# Editing a nanobody against a prevent-host-death protein

The target is the prevent-host-death protein of a Gemmatimonadota bacterium.

Target sequence: MAIRWASDRMNQLERAALERKRVVVERRGAEFVVVALAVRAGARGDVLVGRLPMTGEAMEFALAELDAVSILD

Starting nanobody, numbered sequentially along the chain: QVQLQESGGGLVQPGGSLRLSCAASGDTSGIRNVGWYRQAPGHQRELVAVKLAGGGTDYTESVKGRFTISRDNARKMVYLQMNSLKPEDTAVYYCNARRRRSRYDPFNYYDYWGQGTQVTVSS

Structure prediction before any mutation:
């Protein structure tokens, strides 16, 4: 199964990062709640940069690897 | 289809506690995360707490350490324990549940909302 990242979805995620919204991402069956920080180009496509609220640890999520995204607004 | 029913709101003095309950009915299979939101008059709805299917939780900063979300899947219940309540917590509190609708669009999900329960914190 493949997720399609249309430009309006990319814009929604970028706006969430500008506003420092929390997002839930699902990657390979695992769920993460992160504060969205940025959407950036990476070597293998765009990535979401987020910070774990509990630890402050930064994480990167390749958009192509995500199964779902939910912006908590 | 999922139906959500909140209860447990009321009037409480500052420093008091309340436990909100949210009963889910209908087809709850596939619910990924549940949450509590609140809306004060003249304000936009805001996230209070979220709980993921895998157990992870998060809270908005103003309630961290005071509020606890929990979920009982067997009873189809979601709870919000609210301690050390402040006048700023006065709002209608809404239970929320989210389920993915489609695996092809990452934002394509169903939102389910309760009707809300009023919490008033007043001296």

Every structure and every effect on binding described here comes from computation, not experiment.

## R98Q

Q: The binder's R98, in CDR3, hydrogen-bonds to target S70 and to the backbone of target I71. Is predicted binding gained or reduced with R98Q?

A: Gained, by a large margin, so this mutant becomes the best design so far. The shorter, neutral glutamine keeps only the bond to S70. Elsewhere, binder L47 now packs against target R22 and binder Y109 against target V69, while binder R32 loses its salt bridge to target E26, and binder A53 and G54 lose their backbone hydrogen bonds to target E31. These mixed changes do not readily explain the gain.

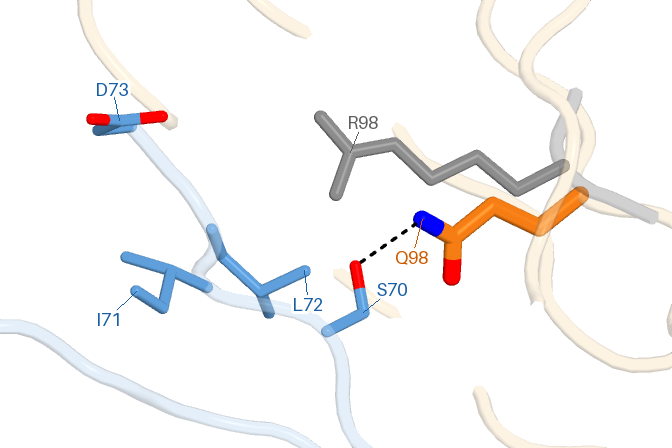
R98Q beside target S70, I71, L72 and D73, with the old side chain in gray, the new one in orange and target residues in blue. In every panel, a dashed line is a polar contact in that particular model; the text goes by what most predictions agree on, which may be fewer bonds.

## V50F

Q: In CDR2, the binder's V50 rests against target L72. Is V50F predicted to be harmful or helpful?

A: Neither, apparently, and V50 stays. Phenylalanine keeps the contact with L72 and also reaches target V24. This hydrophobic patch seems to have room for a ring without rewarding the extra bulk.

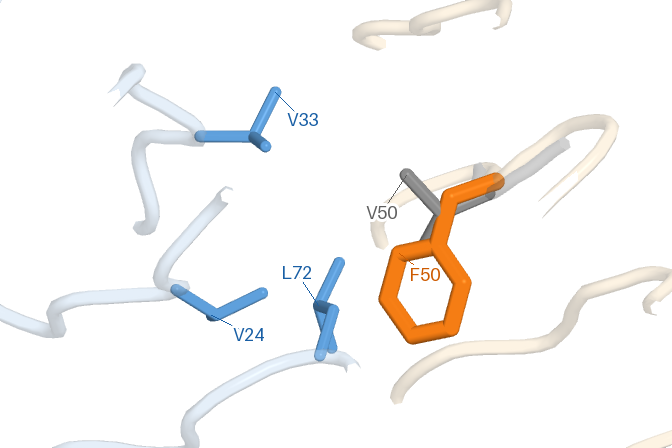
V50F with target V24, V33 and L72.

## Y109L

Q: The binder's Y109, in CDR3, hydrogen-bonds to target E26 and lies along target A68, V69 and S70. Does Y109L improve modelled binding, or is it a liability?

A: It's a serious liability, and the edit is dropped. The mutant cannot be placed reliably on the target, so its contacts are unknown. Leucine is hydrophobic but has neither a flat ring to cover the target's strand nor a hydroxyl for E26, and either absence could matter.

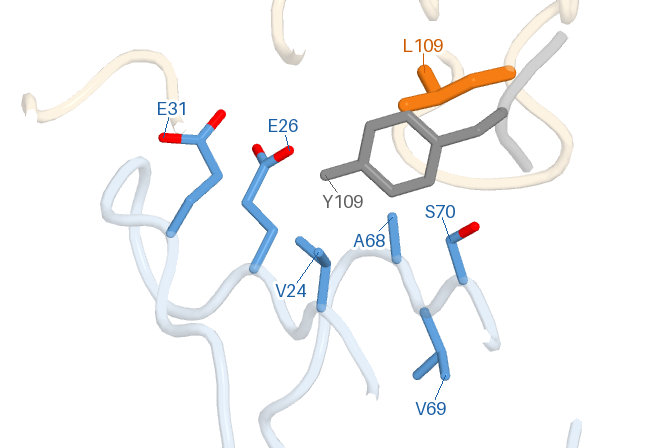
Y109L laid onto the earlier design's pose, near target E26, A68, V69 and S70.

## Y109F

Q: Y109F removes just the hydroxyl from the same binder tyrosine, which touches target E26 and A68 to S70. Is it predicted to strengthen the binder's hold?

A: No, predicted binding gets weaker, and Y109 stays. Phenylalanine packs only against target S70. Other contacts shift too: binder R32 regains its salt bridge to target E26, for example, while binder R104's future position, still Y104, loses its backbone bond to target R4. The loss is smaller than with leucine, which suggests that the ring does part of the work and the hydroxyl helps to seat it.

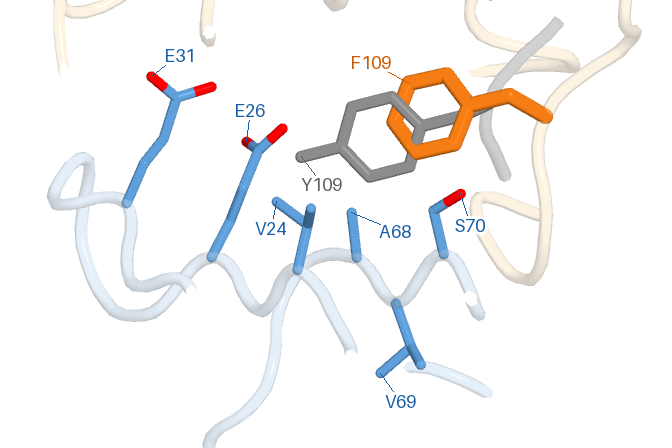
Y109F with target E26, A68, V69 and S70.

## Y109I

Q: Y109I puts a branched aliphatic side chain where the binder's tyrosine meets target E26 and A68 to S70. Is its effect on computed affinity positive, negative, or null?

A: Strongly negative, so the tyrosine is kept. As with leucine, no dependable arrangement of the complex emerges. Taken together, the substitutions suggest that hydrophobicity alone is not enough here: the site favors an aromatic ring, preferably with a hydroxyl.

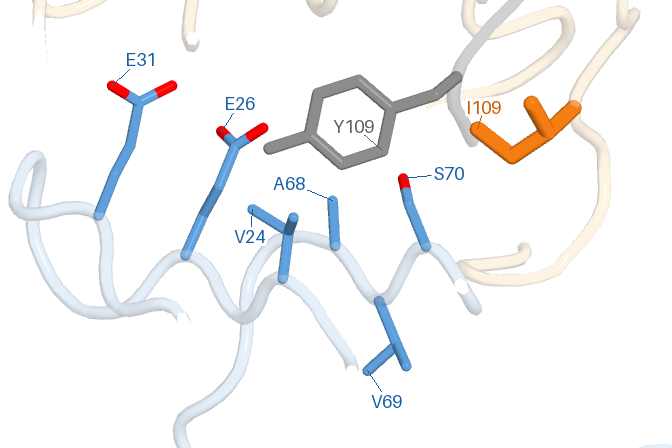
Y109I with target E26, A68, V69 and S70.

## Y104R

Q: The binder's Y104, in CDR3, packs against target M1 and forms a backbone-to-backbone hydrogen bond with target R4. Is predicted binding gained or reduced with Y104R?

A: Gained, and the edit is carried forward. Arginine preserves both interactions, presumably because its long stem can pack against methionine and the backbone bond needs no particular side chain. It also brings a positive charge close to target R4, which would ordinarily be unfavorable. The contacts leave the improvement unexplained.

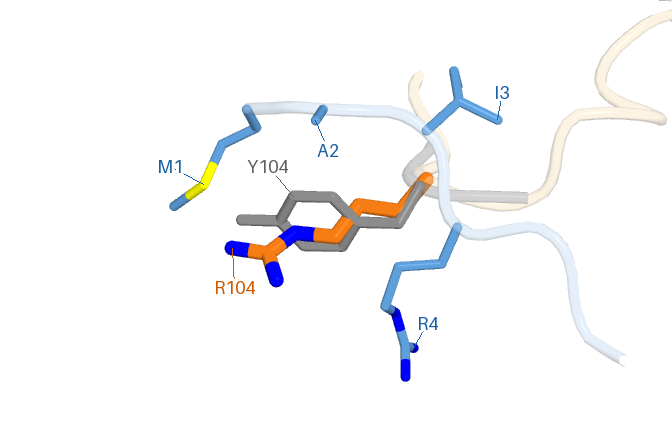
Y104R beside target M1, A2, I3 and R4.

## R32Y

Q: In CDR1, the binder's R32 forms a salt bridge with target E31. Is R32Y predicted to be harmful or helpful?

A: Very harmful, apparently, and R32 stays. The mutant has no convincing placement on the target. Tyrosine can donate a hydrogen bond but cannot balance a glutamate's charge, so the salt bridge may help anchor the binder. A poor fit for the rigid ring is also possible.

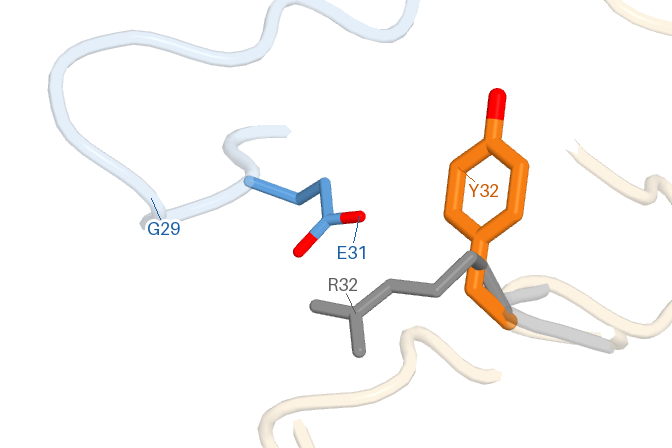
R32Y laid onto the earlier design's pose, near target G29 and E31.

## F107W

Q: The binder's F107, in CDR3, nestles among target W5, R9, V69 and I71. Does F107W improve modelled binding, or is it a liability?

A: It's a major liability, and the edit is rejected. Tryptophan touches all the same target residues, plus I3 and Q12. However, binder R104 loses its backbone bond to target R4 and binder R100 leaves target A68, although some contacts form elsewhere, including binder R32's salt bridge to target E26. The larger ring probably fits only by displacing the surrounding loop. Touching more of the target does not guarantee a better fit.

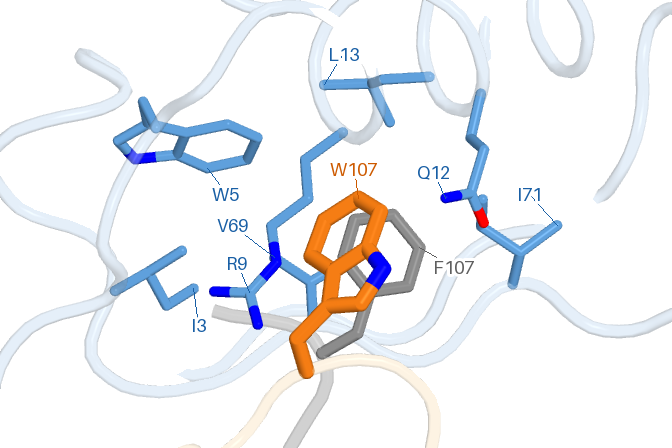
F107W among target I3, W5, R9, Q12, V69 and I71.

## F107Y

Q: F107Y adds a hydroxyl to the binder's ring that sits among target W5, R9, V69 and I71. Is it predicted to strengthen the binder's hold?

A: No, predicted binding gets much weaker, and F107 remains. The modelled complex is too uncertain to show contacts. A plausible reason is that the hydroxyl would enter a snug, largely nonpolar pocket with no room or partner for it.

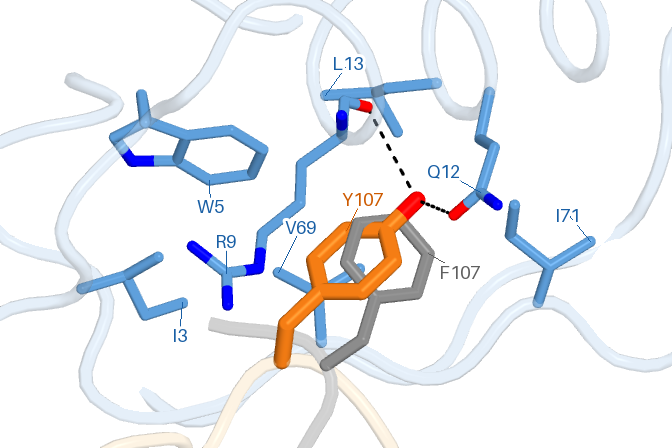
F107Y with target W5, R9, Q12, L13, V69 and I71.

## N33I and L52I

Q: The binder's N33, in CDR1, only grazes target V24 and E31, while its L52, in CDR2, packs against target V24, E31, F32 and V33. Is the joint effect of N33I and L52I on computed affinity positive, negative, or null?

A: Positive, and both edits join the best design so far. Binder I33 packs against target V24, I52 keeps all of leucine's partners, and binder F107 now also meets target Q12. Replacing a polar amide beside a valine with a hydrophobic side chain makes chemical sense, but neither edit is tested alone, so the credit belongs to the pair.

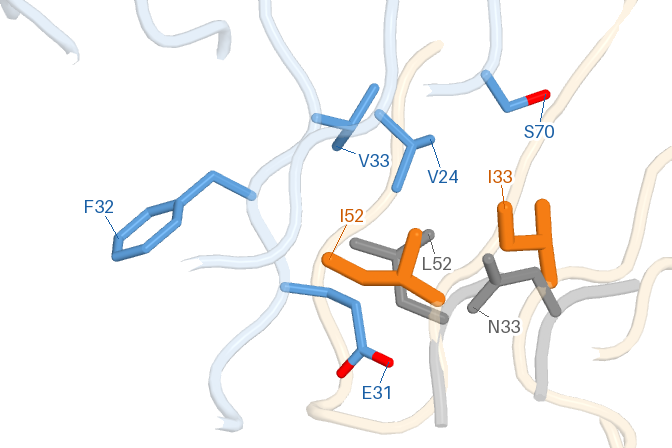
N33I and L52I with target V24, E31, F32 and V33.

## F107T

Q: The binder's F107 now contacts target W5, R9, Q12, V69 and I71. Is predicted binding gained or reduced with F107T?

A: Greatly reduced, so phenylalanine stays. Threonine makes no lasting contact with the target, and its neighbors loosen: binder R104 loses its backbone bond to target R4, binder D105 its salt bridge to target R9, and binder P106 its packing on target I3. With larger, more polar and smaller replacements all faring badly, phenylalanine appears to match this pocket closely and to steady the loop.

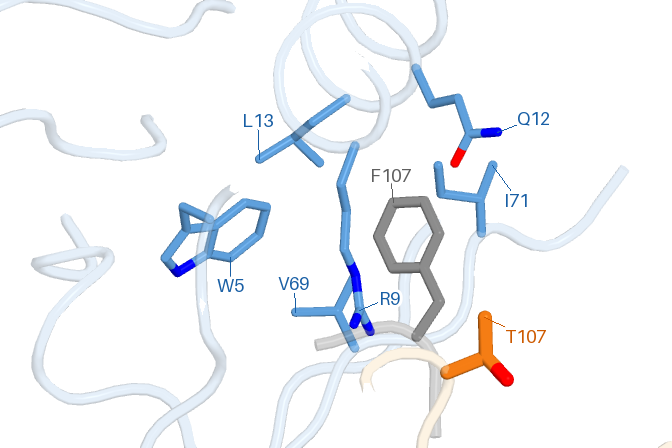
F107T with target W5, R9, Q12, V69 and I71.

## D58Y and Q98R

Q: The binder's D58, in CDR2, packs against target R22 and P53 and forms a salt bridge with R22. The binder's Q98 hydrogen-bonds to target S70. Is combining D58Y and Q98R predicted to be harmful or helpful?

A: Very harmful, apparently, and the pair is discarded. Binder Y58 trades the salt bridge for a hydrogen bond to R22 and adds packing on target V33, while binder Y59 loses its backbone bond to R22. Binder R98 keeps S70, bonds to the backbone of target I71 and packs on target L72. The lost charge pair is a likely cause, though this mutant alone cannot separate the edits.

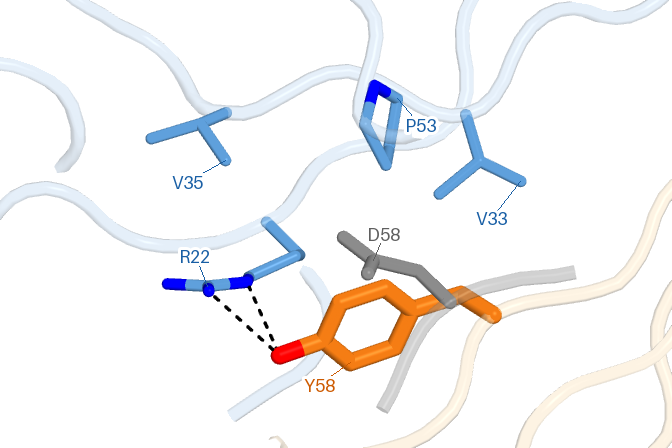
D58Y with target R22, V33, V35 and P53.

## Q98R

Q: Applied by itself, Q98R replaces the binder's glutamine that hydrogen-bonds to target S70. Does it improve modelled binding, or is it a liability?

A: Neither; it's about neutral, and Q98 is retained. Arginine again reaches target S70, I71 and L72, and binder Y37 gains packing on L72. This points to D58Y as the main cause of the previous loss. It also shows that glutamine's early advantage depends on the rest of the design. Both residues bond to S70, and arginine's additional contacts bring no evident benefit.

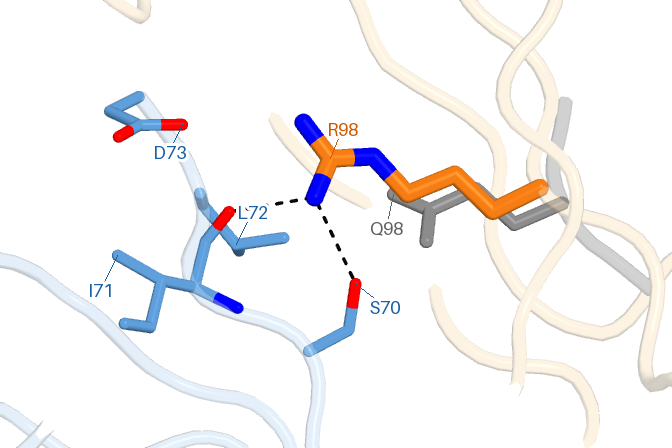
Q98R beside target S70, I71, L72 and D73.

## R100G

Q: In CDR3, the binder's R100 forms a salt bridge with target E26 and packs against target A68. Is R100G predicted to strengthen the binder's hold?

A: No, predicted binding gets far weaker, and R100 stays. Glycine has no consistent target contact. Binder R101 takes over the bridge to E26 and binder P106 meets A68, but P106 leaves target W5 and R9, and binder R104 loses its backbone bond to target R4. Since a substitute salt bridge does not rescue the mutant, R100 probably also helps hold the loop in shape, which flexible glycine would do poorly.

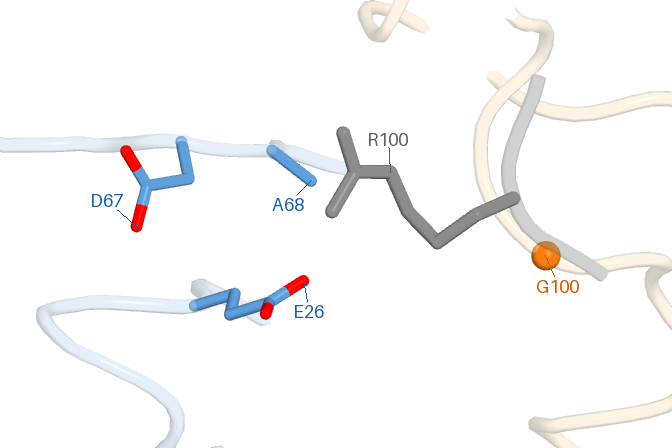
R100G with target E26, D67 and A68.

## D105Q

Q: The binder's D105, in CDR3, packs against target R9 and forms a salt bridge with it. Is the effect of D105Q on computed affinity positive, negative, or null?

A: Essentially null, and D105 is kept. Glutamine merely brushes target I3 and R4. Binder P106 gains packing on R4, and its backbone bond to target V69 gives way to bonds from binder F107 and N108. Either the salt bridge contributes little or this rearrangement makes up for it.

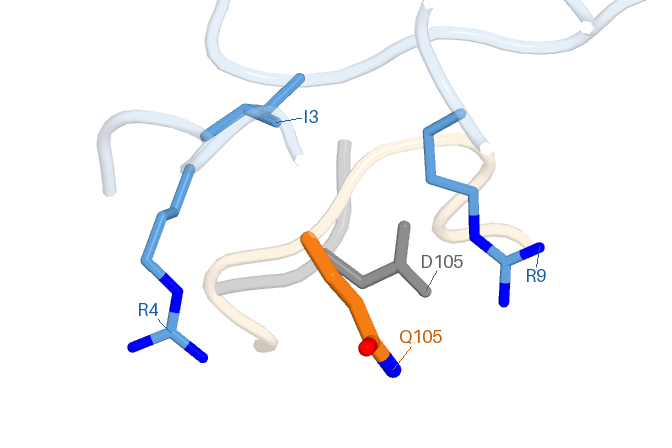
D105Q with target I3, R4 and R9.

## R103D

Q: The binder's R103, in CDR3, makes only glancing contact with target I3. Is predicted binding gained or reduced with R103D?

A: Gained, and the edit is adopted. Aspartate hardly touches I3 either, so direct contacts do not account for the result. Reversing the charge might ease repulsion within this arginine-rich loop, or between the loop and target R4 and R9, but that is conjecture.

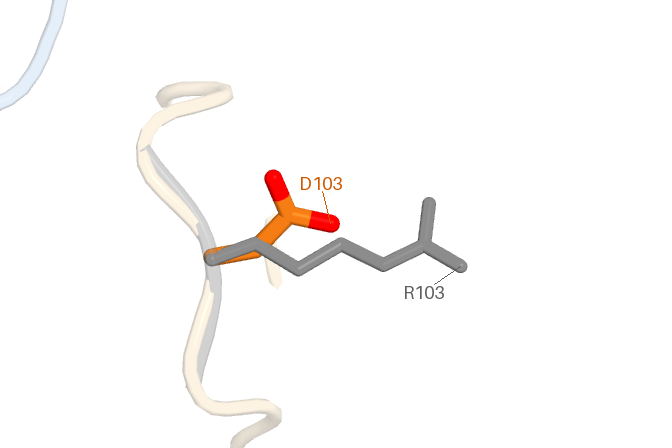
R103D, with no target residue close enough to be drawn.

## The final design

The best design overall carries N33I, L52I, R98Q, R103D and Y104R. It is predicted to bind far better than the starting nanobody, and its interface is modelled with confidence.

Final sequence: QVQLQESGGGLVQPGGSLRLSCAASGDTSGIRIVGWYRQAPGHQRELVAVKIAGGGTDYTESVKGRFTISRDNARKMVYLQMNSLKPEDTAVYYCNAQRRRSDRDPFNYYDYWGQGTQVTVSS

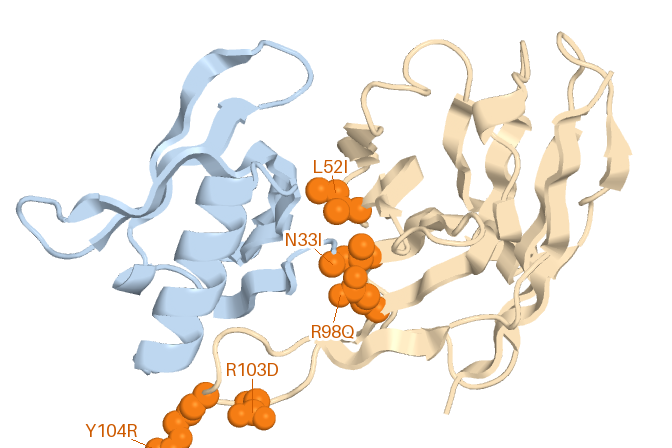
The whole final complex, with the target in pale blue, the binder in pale orange and the side chains that differ from the start as orange spheres.

## What this target wants from a binder

The predictions favor a CDR3 that puts phenylalanine at binder position 107, in the pocket formed by target W5, R9, Q12, V69 and I71. They also favor tyrosine at binder 109, lying along target A68 to S70, although its hydrogen bond to target E26 is absent from the final model. Backbone bonds from binder R104 to target R4 and from binder P106 to target V69 accompany this packing.

Around that core, the predictions favor complementary charges: binder R32 for target E31, binder R100 for target E26, and binder D58 for target R22. Isoleucines at binder 33 and 52, tested only together, suit the surface around target V24. Aspartate at binder 103 and arginine at 104 are preferred for reasons the contacts do not reveal. There is more latitude at binder 50 (valine or phenylalanine), 105 (aspartate or glutamine) and, in the later design, 98 (glutamine or arginine).

The changes to avoid, by these predictions, are making the side chain at binder 107 larger, smaller or more polar, removing the ring or hydroxyl at 109, and giving up the charged side chains at 32, 58 and 100.